The target is a flavodoxin-like domain-containing protein: MNDTAPAARAAIVYESMFGSTRRVAEAVADGLRPFASVTLIKVKDAPEAFPEADLLLVGAPTHVHSLSRPSTRVEAAKWGDDPARRLTLEPDAEGIGVREWLETCGDVPPRFAAFDTRADMTEIFSGSAAVAIDKRLRRLGSHRLLAKHSFLVDKDSALEAGQLDDAREWGRTIGAALRATAAV

The starting design is a 91-residue minibinder: MLEYVILSILFQDDVSIESIKEMLKAAVKIEKNGNENAYAFFSKLYKILNELKDEGKSDKSIKKKLRKEARKYMKENGLSVESLLSKFQLY

Predicted starting complex, target first:
């Protein structure tokens, strides 16, 4: 077996309140791994620069049409304390989110793709955190590899059926696109 | 609908005027046979947006006016950011 050529390096940075975005990020990583060495990073642990990565994926839950804010994270945390909602708050949920982390980033990889989780309704009303991610990374000088992708949660904040399979497929599609870019 | 519209206008500086316009158009349609107070409010915002756009006002100026109208509506109706957030779906 002769795959000694340097593998592409991908970082996936994610934020998650109740686990759905984390599970999407893990599934995307699984789909991408045949094409790239993947480092999966919680936003609280994310560096401000990725000098050796070829690809940055960033994923976040959609709060109030866009990326979460401290106030929406505090409100979501109250939901985790409500046993009637049956939600378990991720350990780092009230800390720094993707919005704040992106404000500190300087050296981003040459290619990126954005993803989010959002309510299963028309995007006009739910919004999409990935739109904000896409805009910021382009302003930092990175180039979109693929259009953003939204993964849907139901009214109980659980991923809808098939979304994790779609996330793995999206990861494979990213990997194929990254390989095609490298061949040029 | 009301929490989605108001919070999007108040919180989201990176929401385009085109997105706000489409959201208001959809919200007006939904509330036409629903909440009369909300319908009137969304219709007023939609009218203001279109009038200011026709006058050549900047996106920033239009957003500022829409935020002012949303805060006025909240005051008149006893709404707070906290009360609206409690009804919004978070995840």
């Amino acid at each position: 077996m002769n795959d000694t050529a340097p593998a592409a390096r991908a970082a996936i940075v994610y934020e998650s309140m109740f686990g759905s975005t984390r599970r999407v990020a893990e599934a995307v990583a699984d789909g991408l791994r045949p094409f790239a060495s993947v480092t999966l990073i919680k936003v609280k642990d994310a560096p401000e620069a990725f000098p050796e990565a070829d690809l940055l994926l960033v994923g976040a839950p959609t709060h109030v049409h866009s990326l979460s804010r401290p106030s929406t994270r505090v409100e979501a945390a109250k939901w985790g304390d409500d046993p009637a909602r049956r939600l378990t708050l991720e350990p780092d949920a009230e800390g720094i989110g993707v919005r704040e982390w992106l404000e500190t980033c300087g050296d981003v990889p040459p290619r990126f793709a954005a993803f989010d989780t959002r309510a299963d309704m028309t995007e006009i009303f739910s919004g999409s955190a990935a739109v904000a991610i896409d805009k910021r990374l382009r302003r930092l000088g990175s180039h979109r590899l693929l259009a953003k992708h939204s993964f849907l949660v139901d009214k109980d904040s659980a991923l809808e059926a098939g979304q994790l399979d779609d996330a793995r497929e999206w990861g494979r599609t990213i990997g194929a696109a990254l390989r095609a870019t490298a061949a040029v | 609908m009301l929490e989605y519209v108001i919070l999007s206008i108040l919180f989201q500086d990176d929401v385009s005027i085109e997105s706000i316009k489409e959201m208001l158009k959809a919200a007006v349609k939904i509330e036409k046979n629903g909440n009369e107070n909300a319908y009137a409010f969304f219709s007023k915002l939609y009218k203001i947006l279109n009038e200011l756009k026709d006058e050549g006002k900047s996106d920033k100026s239009i957003k500022k006016k829409l935020r002012k109208e949303a805060r006025k509506y909240m005051k008149e109706n006893g709404l707070s950011v906290e009360s609206l957030l409690s009804k919004f779906q978070l995840y």

The site includes a target loop carrying H63, V64, H65 and R69, a helix carrying T72, E75, A76 and W79, a hydrophobic patch at I124 and F125, and strand residues T117 to A119 and V153. At the start, the binder's first helix meets the loop and the patch, its second helix lies against the patch, and its C-terminal end reaches the target's helix and strands. Every structure and every effect on binding described here comes from computation rather than experiment.

## Candidate 1

Problem: In which direction does replacing Y with P at binder position 91 push binding?

Solution: Upward, by prediction, and P91 is carried forward. At the tip of the binder's tail, tyrosine spreads across the target's strands and nearby loops, hydrogen bonding to H63 and A119. Proline keeps only the packing against T117, R118 and V153. A compact, rigid residue may suit this spot, although the contacts alone do not explain the gain.

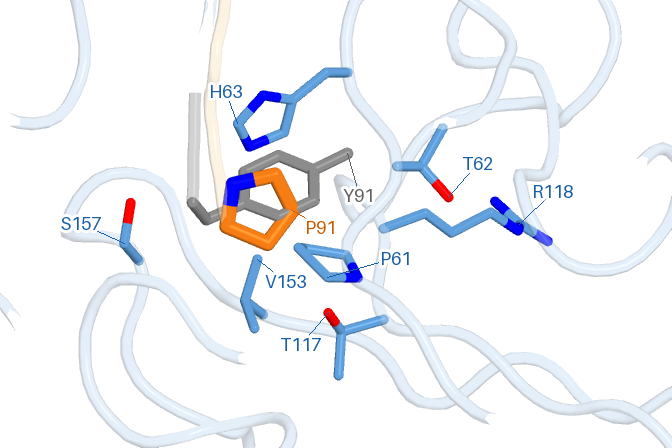
Y (gray) to P (orange) at position 91, with target residues including T117, R118 and V153 in blue. The close-ups each come from a single predicted structure, whose polar contacts are dashed; the text follows the consensus of the predictions, so the two can differ.

## Candidate 2

Problem: Is L to R at position 90 a good or a bad idea for binding?

Solution: A bad idea, as predicted binding drops. This tail leucine rests against the target's H63, E75, A76 and W79. Arginine keeps most of that packing but loses E75, despite their opposite charges. The surface probably prefers a compact hydrophobic side chain, and L90 stays.

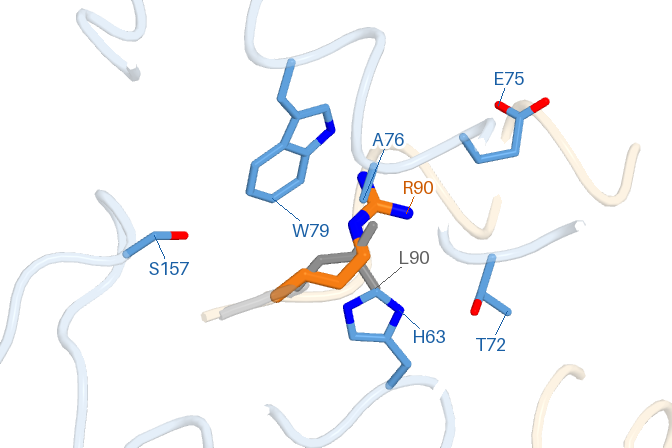
L to R at position 90, with target residues including H63, E75, A76 and W79.

## Candidate 3

Problem: Does L to A at position 7 bring stronger binding than that of the best design so far?

Solution: No, modelled binding weakens. Leucine in the first helix leans on the target's V64, which alanine hardly reaches here. Binder Q12 gains hydrogen bonds to the target's L67 and R69, but the tail loses contact with S157 and R118. In this setting, the losses seem to outweigh the gains.

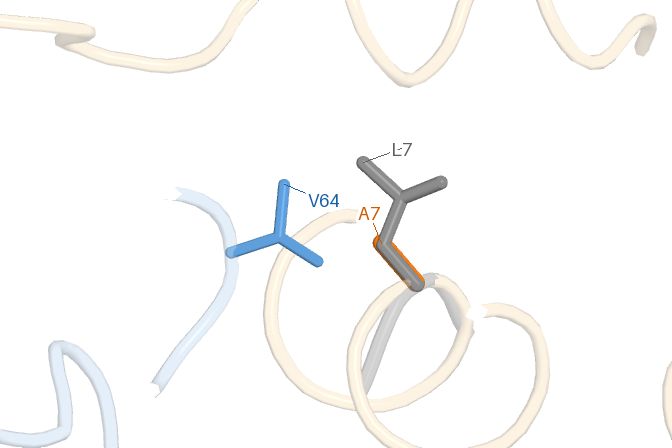
L to A at position 7, with the target's V64.

## Candidate 4

Problem: Imagine the best design so far altered only by L to Q at position 7. How would its affinity compare?

Solution: Predicted affinity is lower. Glutamine still meets the target's V64, but binder F11 no longer does. The salt bridge from binder E82 to target K78 and the hydrogen bond from binder L90 to target S157 also disappear. A polar amide may be a poor neighbor for valine.

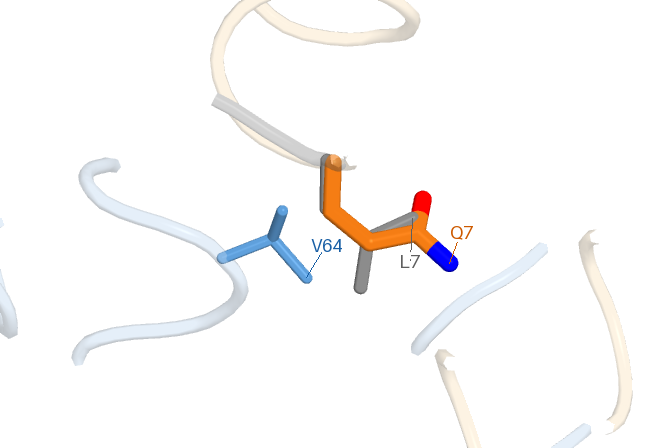
L to Q at position 7, with the target's V64.

## Candidate 5

Problem: Which way does E to G at position 82 move binding?

Solution: Hardly anywhere in the prediction, so E82 stays. This glutamate in the fifth helix forms a salt bridge with the target's K78, whereas glycine only grazes E75. The bridge appears to contribute little, as is common for charge pairs that compete with water.

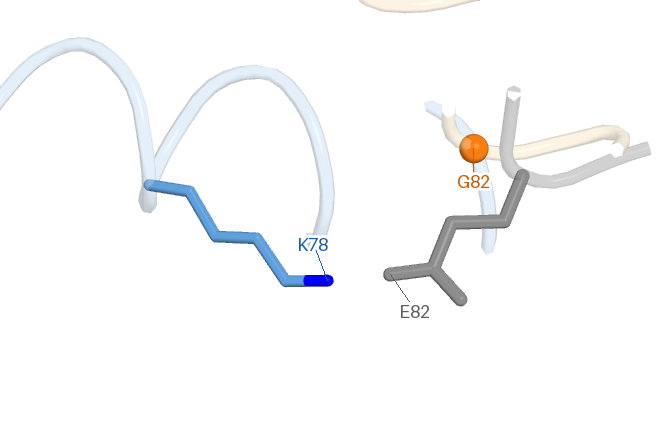
E to G at position 82, with the target's K78.

## Candidate 6

Problem: F to V at position 88: good idea or bad idea?

Solution: A good idea. Predicted affinity rises sharply, and V88 is carried forward. Phenylalanine in the tail presses against the target's V64, while valine only brushes V64 and W79. Elsewhere, binder V5 meets target F125 and the backbone of binder P91 hydrogen bonds to H63, though the tail's contacts with S157 and R118 lapse. Removing the bulky ring may let the whole binder settle more comfortably.

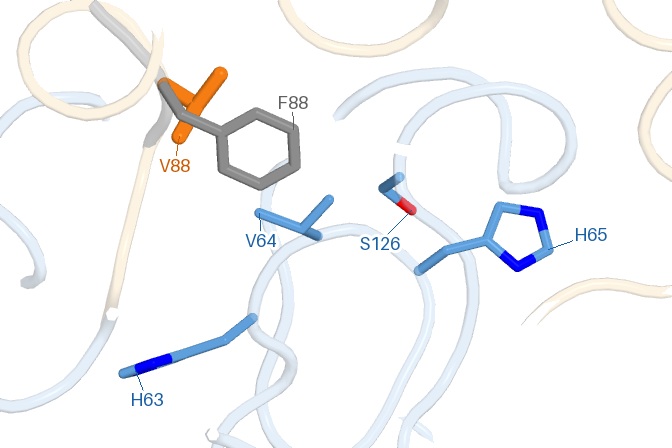
F to V at position 88, with the target's H63, V64, H65 and S126.

## Candidate 7

Problem: Does L to F at position 90 strengthen binding over the best design so far?

Solution: No, binding is predicted to weaken. Like arginine, phenylalanine keeps the target's H63, A76 and W79 but loses E75. Its backbone bonds to S157 and binder Q12 gains hydrogen bonds, yet binder L7 and F11 both leave the target's V64. Hydrophobicity alone seems insufficient here, and leucine's shape probably matters too.

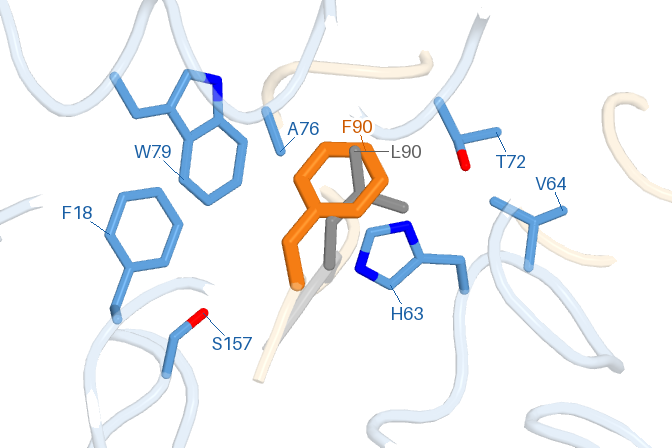
L to F at position 90, with target residues including H63, A76, W79 and S157.

## Candidate 8

Problem: Suppose the only change to the best design so far is F to W at position 11. How does affinity compare?

Solution: Computed affinity is lower. Phenylalanine in the first helix touches the target's V64 and R69. Tryptophan keeps V64 but trades R69 for S71 and T72. Binder Q12 gains hydrogen bonds to the backbone of target H63 and V64, while binder D14 loses its salt bridge with R69. The larger ring may be awkward to fit beside this loop.

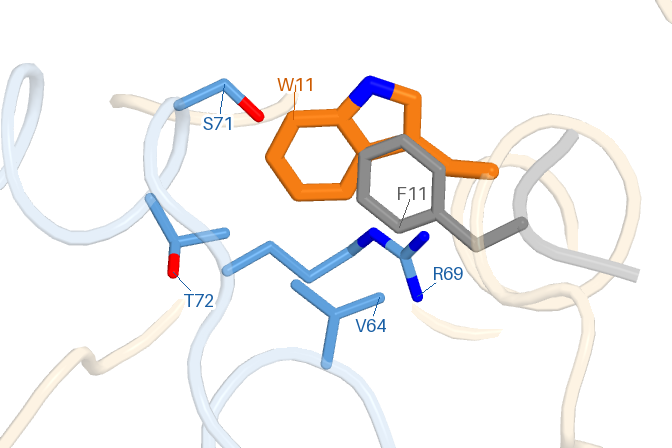
F to W at position 11, with the target's V64, R69, S71 and T72.

## Candidate 9

Problem: In which direction does M to I at position 1 shift binding?

Solution: Downward, according to the prediction. At the binder's N-terminus, both residues lie against the target's F125, so the contacts do not explain the difference. Flexible methionine might adapt to the aromatic ring more easily than branched isoleucine does.

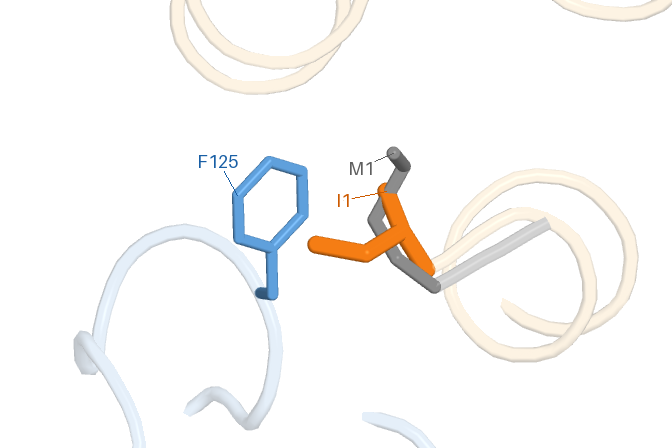
M to I at position 1, with the target's F125.

## Candidate 10

Problem: Is M to R at position 23 a good or a bad move for binding?

Solution: A bad move, since modelled binding falls. Methionine in the second helix covers the target's I124 and F125. Arginine keeps both and adds hydrogen bonds to H65 and the I124 backbone, while binder V15 loses its hold on H65. Placing a charge against a hydrophobic patch probably costs more than the new bonds repay.

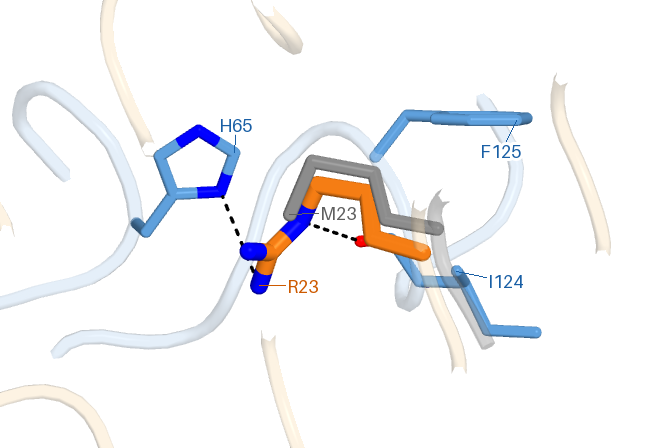
M to R at position 23, with the target's H65, I124 and F125.

## Candidate 11

Problem: Does A to P at position 27 give tighter binding than the best design so far?

Solution: No, predicted binding is far weaker. Alanine in the second helix sits against the target's F125, whereas proline makes no lasting target contact. Binder F11 also stops packing against the target's V64 and R69. Proline lacks the backbone NH that a helix uses for hydrogen bonding, so it likely distorts this part of the binder.

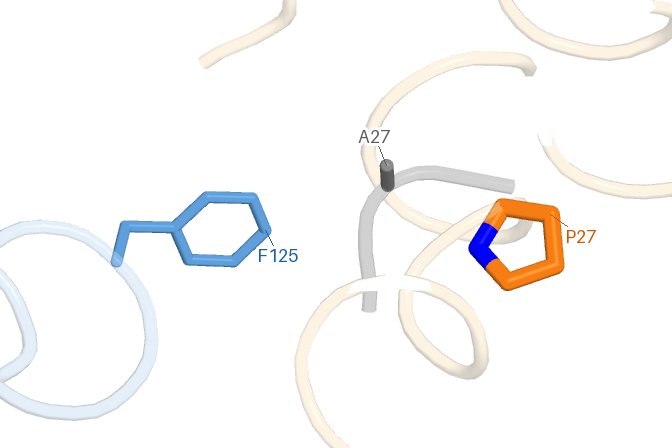
A to P at position 27, with the target's F125.

## Candidate 12

Problem: Picture the best design so far with just Q to V at position 89. How would affinity compare?

Solution: Expected affinity is roughly unchanged, and Q89 stays. Both tail residues touch the target's A119. Valine gives up a hydrogen bond to the D154 backbone but adds packing against K155, and the tail regains its contacts with S157 and R118. These exchanges appear to cancel.

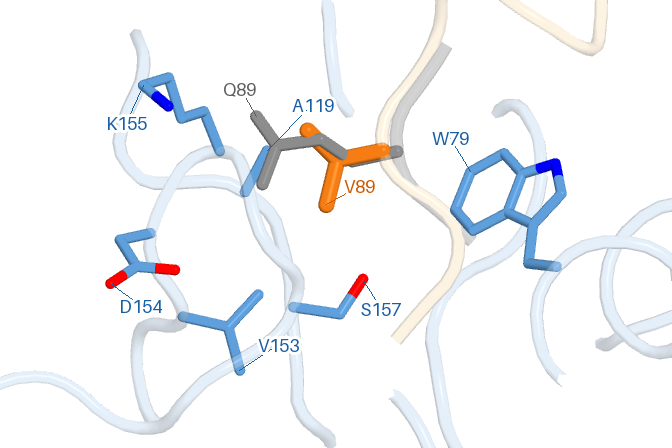
Q to V at position 89, with target residues including A119, D154 and K155.

## Candidate 13

Problem: Which way does V to Y at position 15 push binding?

Solution: Downward in the model. Valine, in the loop after the binder's first helix, contacts the target's H65, and so does tyrosine. The contacts offer no clear cause, though the space may suit a small side chain better than a large ring.

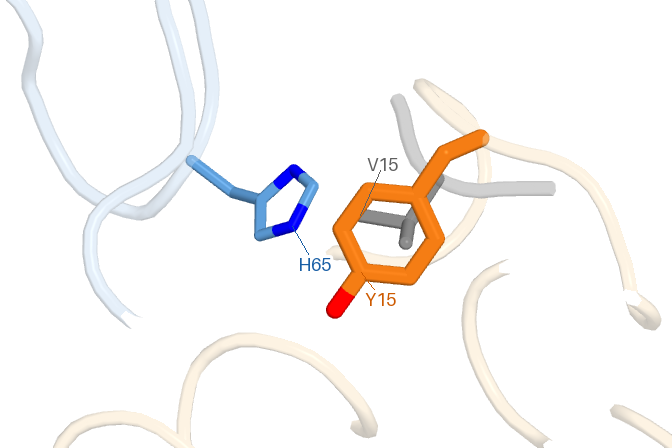
V to Y at position 15, with the target's H65.

## Candidate 14

Problem: F to L at position 11: good or bad for binding?

Solution: Good, as predicted affinity rises, and L11 is carried forward. Phenylalanine's packing against the target's V64 and R69 gives way to a hydrogen bond from leucine's backbone to R69. Binder S8 meets target H65 and binder Q12 bonds to the H63 and V64 backbone, while binder D14 loses its bridge to R69. Tryptophan brings the same Q12 and D14 changes, so they cannot alone explain the gain. The smaller side chain may simply fit better.

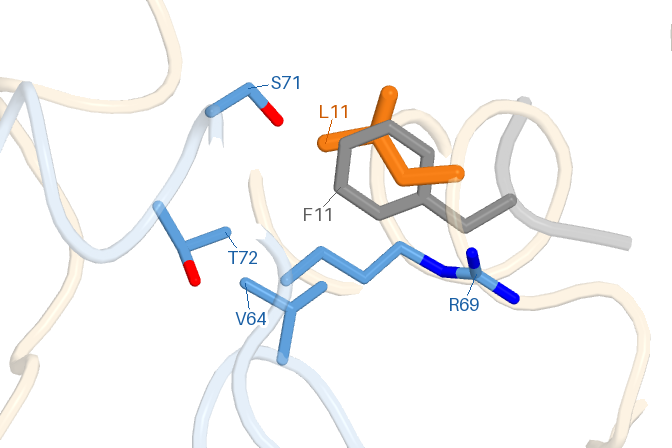
F to L at position 11, with the target's V64, R69, S71 and T72.

## Candidate 15

Problem: Does L to F at position 7 produce stronger binding than the best design so far?

Solution: No, computed binding weakens greatly. Both side chains rest against the target's V64, so the contacts leave the large drop unexplained. One possibility is that a rigid ring crowds the space between the binder's first helix and the target loop.

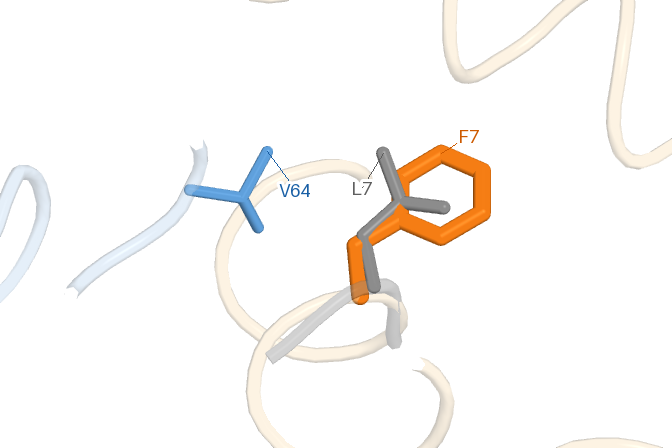
L to F at position 7, with the target's V64.

## Candidate 16

Problem: Imagine L to A at position 7 in the best design so far, which now includes V88 and L11. How would affinity compare?

Solution: Predicted affinity is comparable, and L7 stays. This time alanine keeps leucine's contact with the target's V64. Binder L85 gains contact with target T72, while binder Q12 loses its bond to the V64 backbone. The contrast with candidate 3 suggests that smaller residues at 11 and 88 may let alanine come closer. A replacement's effect can depend on the sequence around it.

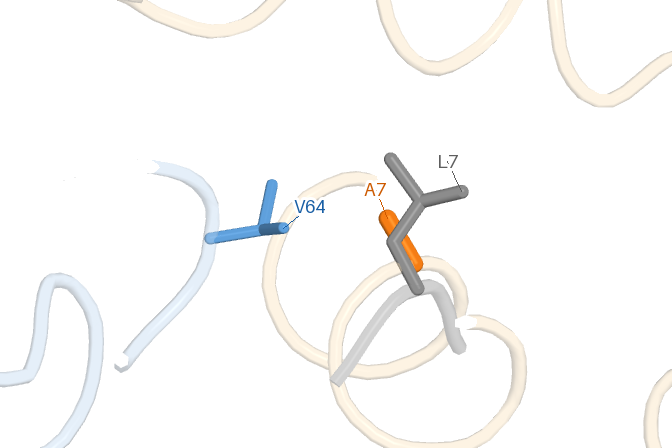
L to A at position 7, with the target's V64.

## What this target wants

The best design overall combines Y to P at position 91, F to V at position 88 and F to L at position 11. It is predicted to bind far better than the start, with a confidently modelled interface.

Its sequence is: MLEYVILSILLQDDVSIESIKEMLKAAVKIEKNGNENAYAFFSKLYKILNELKDEGKSDKSIKKKLRKEARKYMKENGLSVESLLSKVQLP

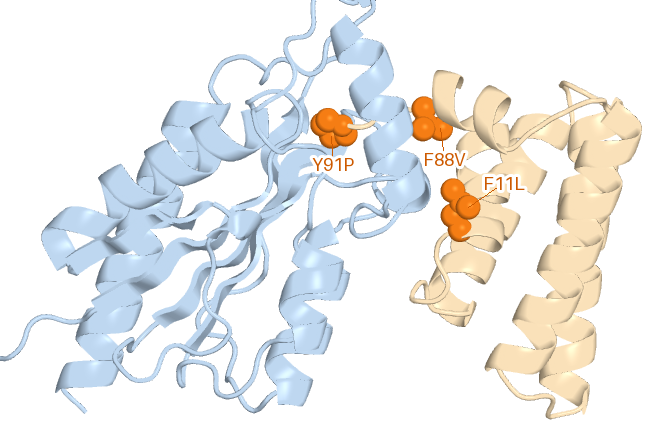
The whole complex, with the target in pale blue, the binder in pale orange and the side chains that differ from the start as orange spheres.

The predictions favor a largely hydrophobic cover for the target's F125, supplied by binder M1, Y4, V5, M23, A26, A27 and I30. Methionine is preferred to isoleucine at 1 and to charged arginine at 23. At 27, small, helix-friendly alanine does far better than proline.

Near the target loop from H63 to R69, the predictions favor modest aliphatic side chains: leucine at binder positions 7 and 11, and valine at 15 and 88. Alanine at 7 is tolerated only in the later background. Binder Q12, D13 and D14 add hydrogen bonds and salt bridges, although no replacement tests them directly. In the tail, leucine at 90 suits the target's H63, E75, A76 and W79, and proline at 91 suits the strands, while positions 82 and 89 tolerate the replacements tried.

The predictions argue against aromatic bulk at binder positions 7, 11, 15, 88, 90 and 91, against polar or charged residues in place of the hydrophobic ones at 7, 23 and 90, and against proline within the helix that covers the target's F125.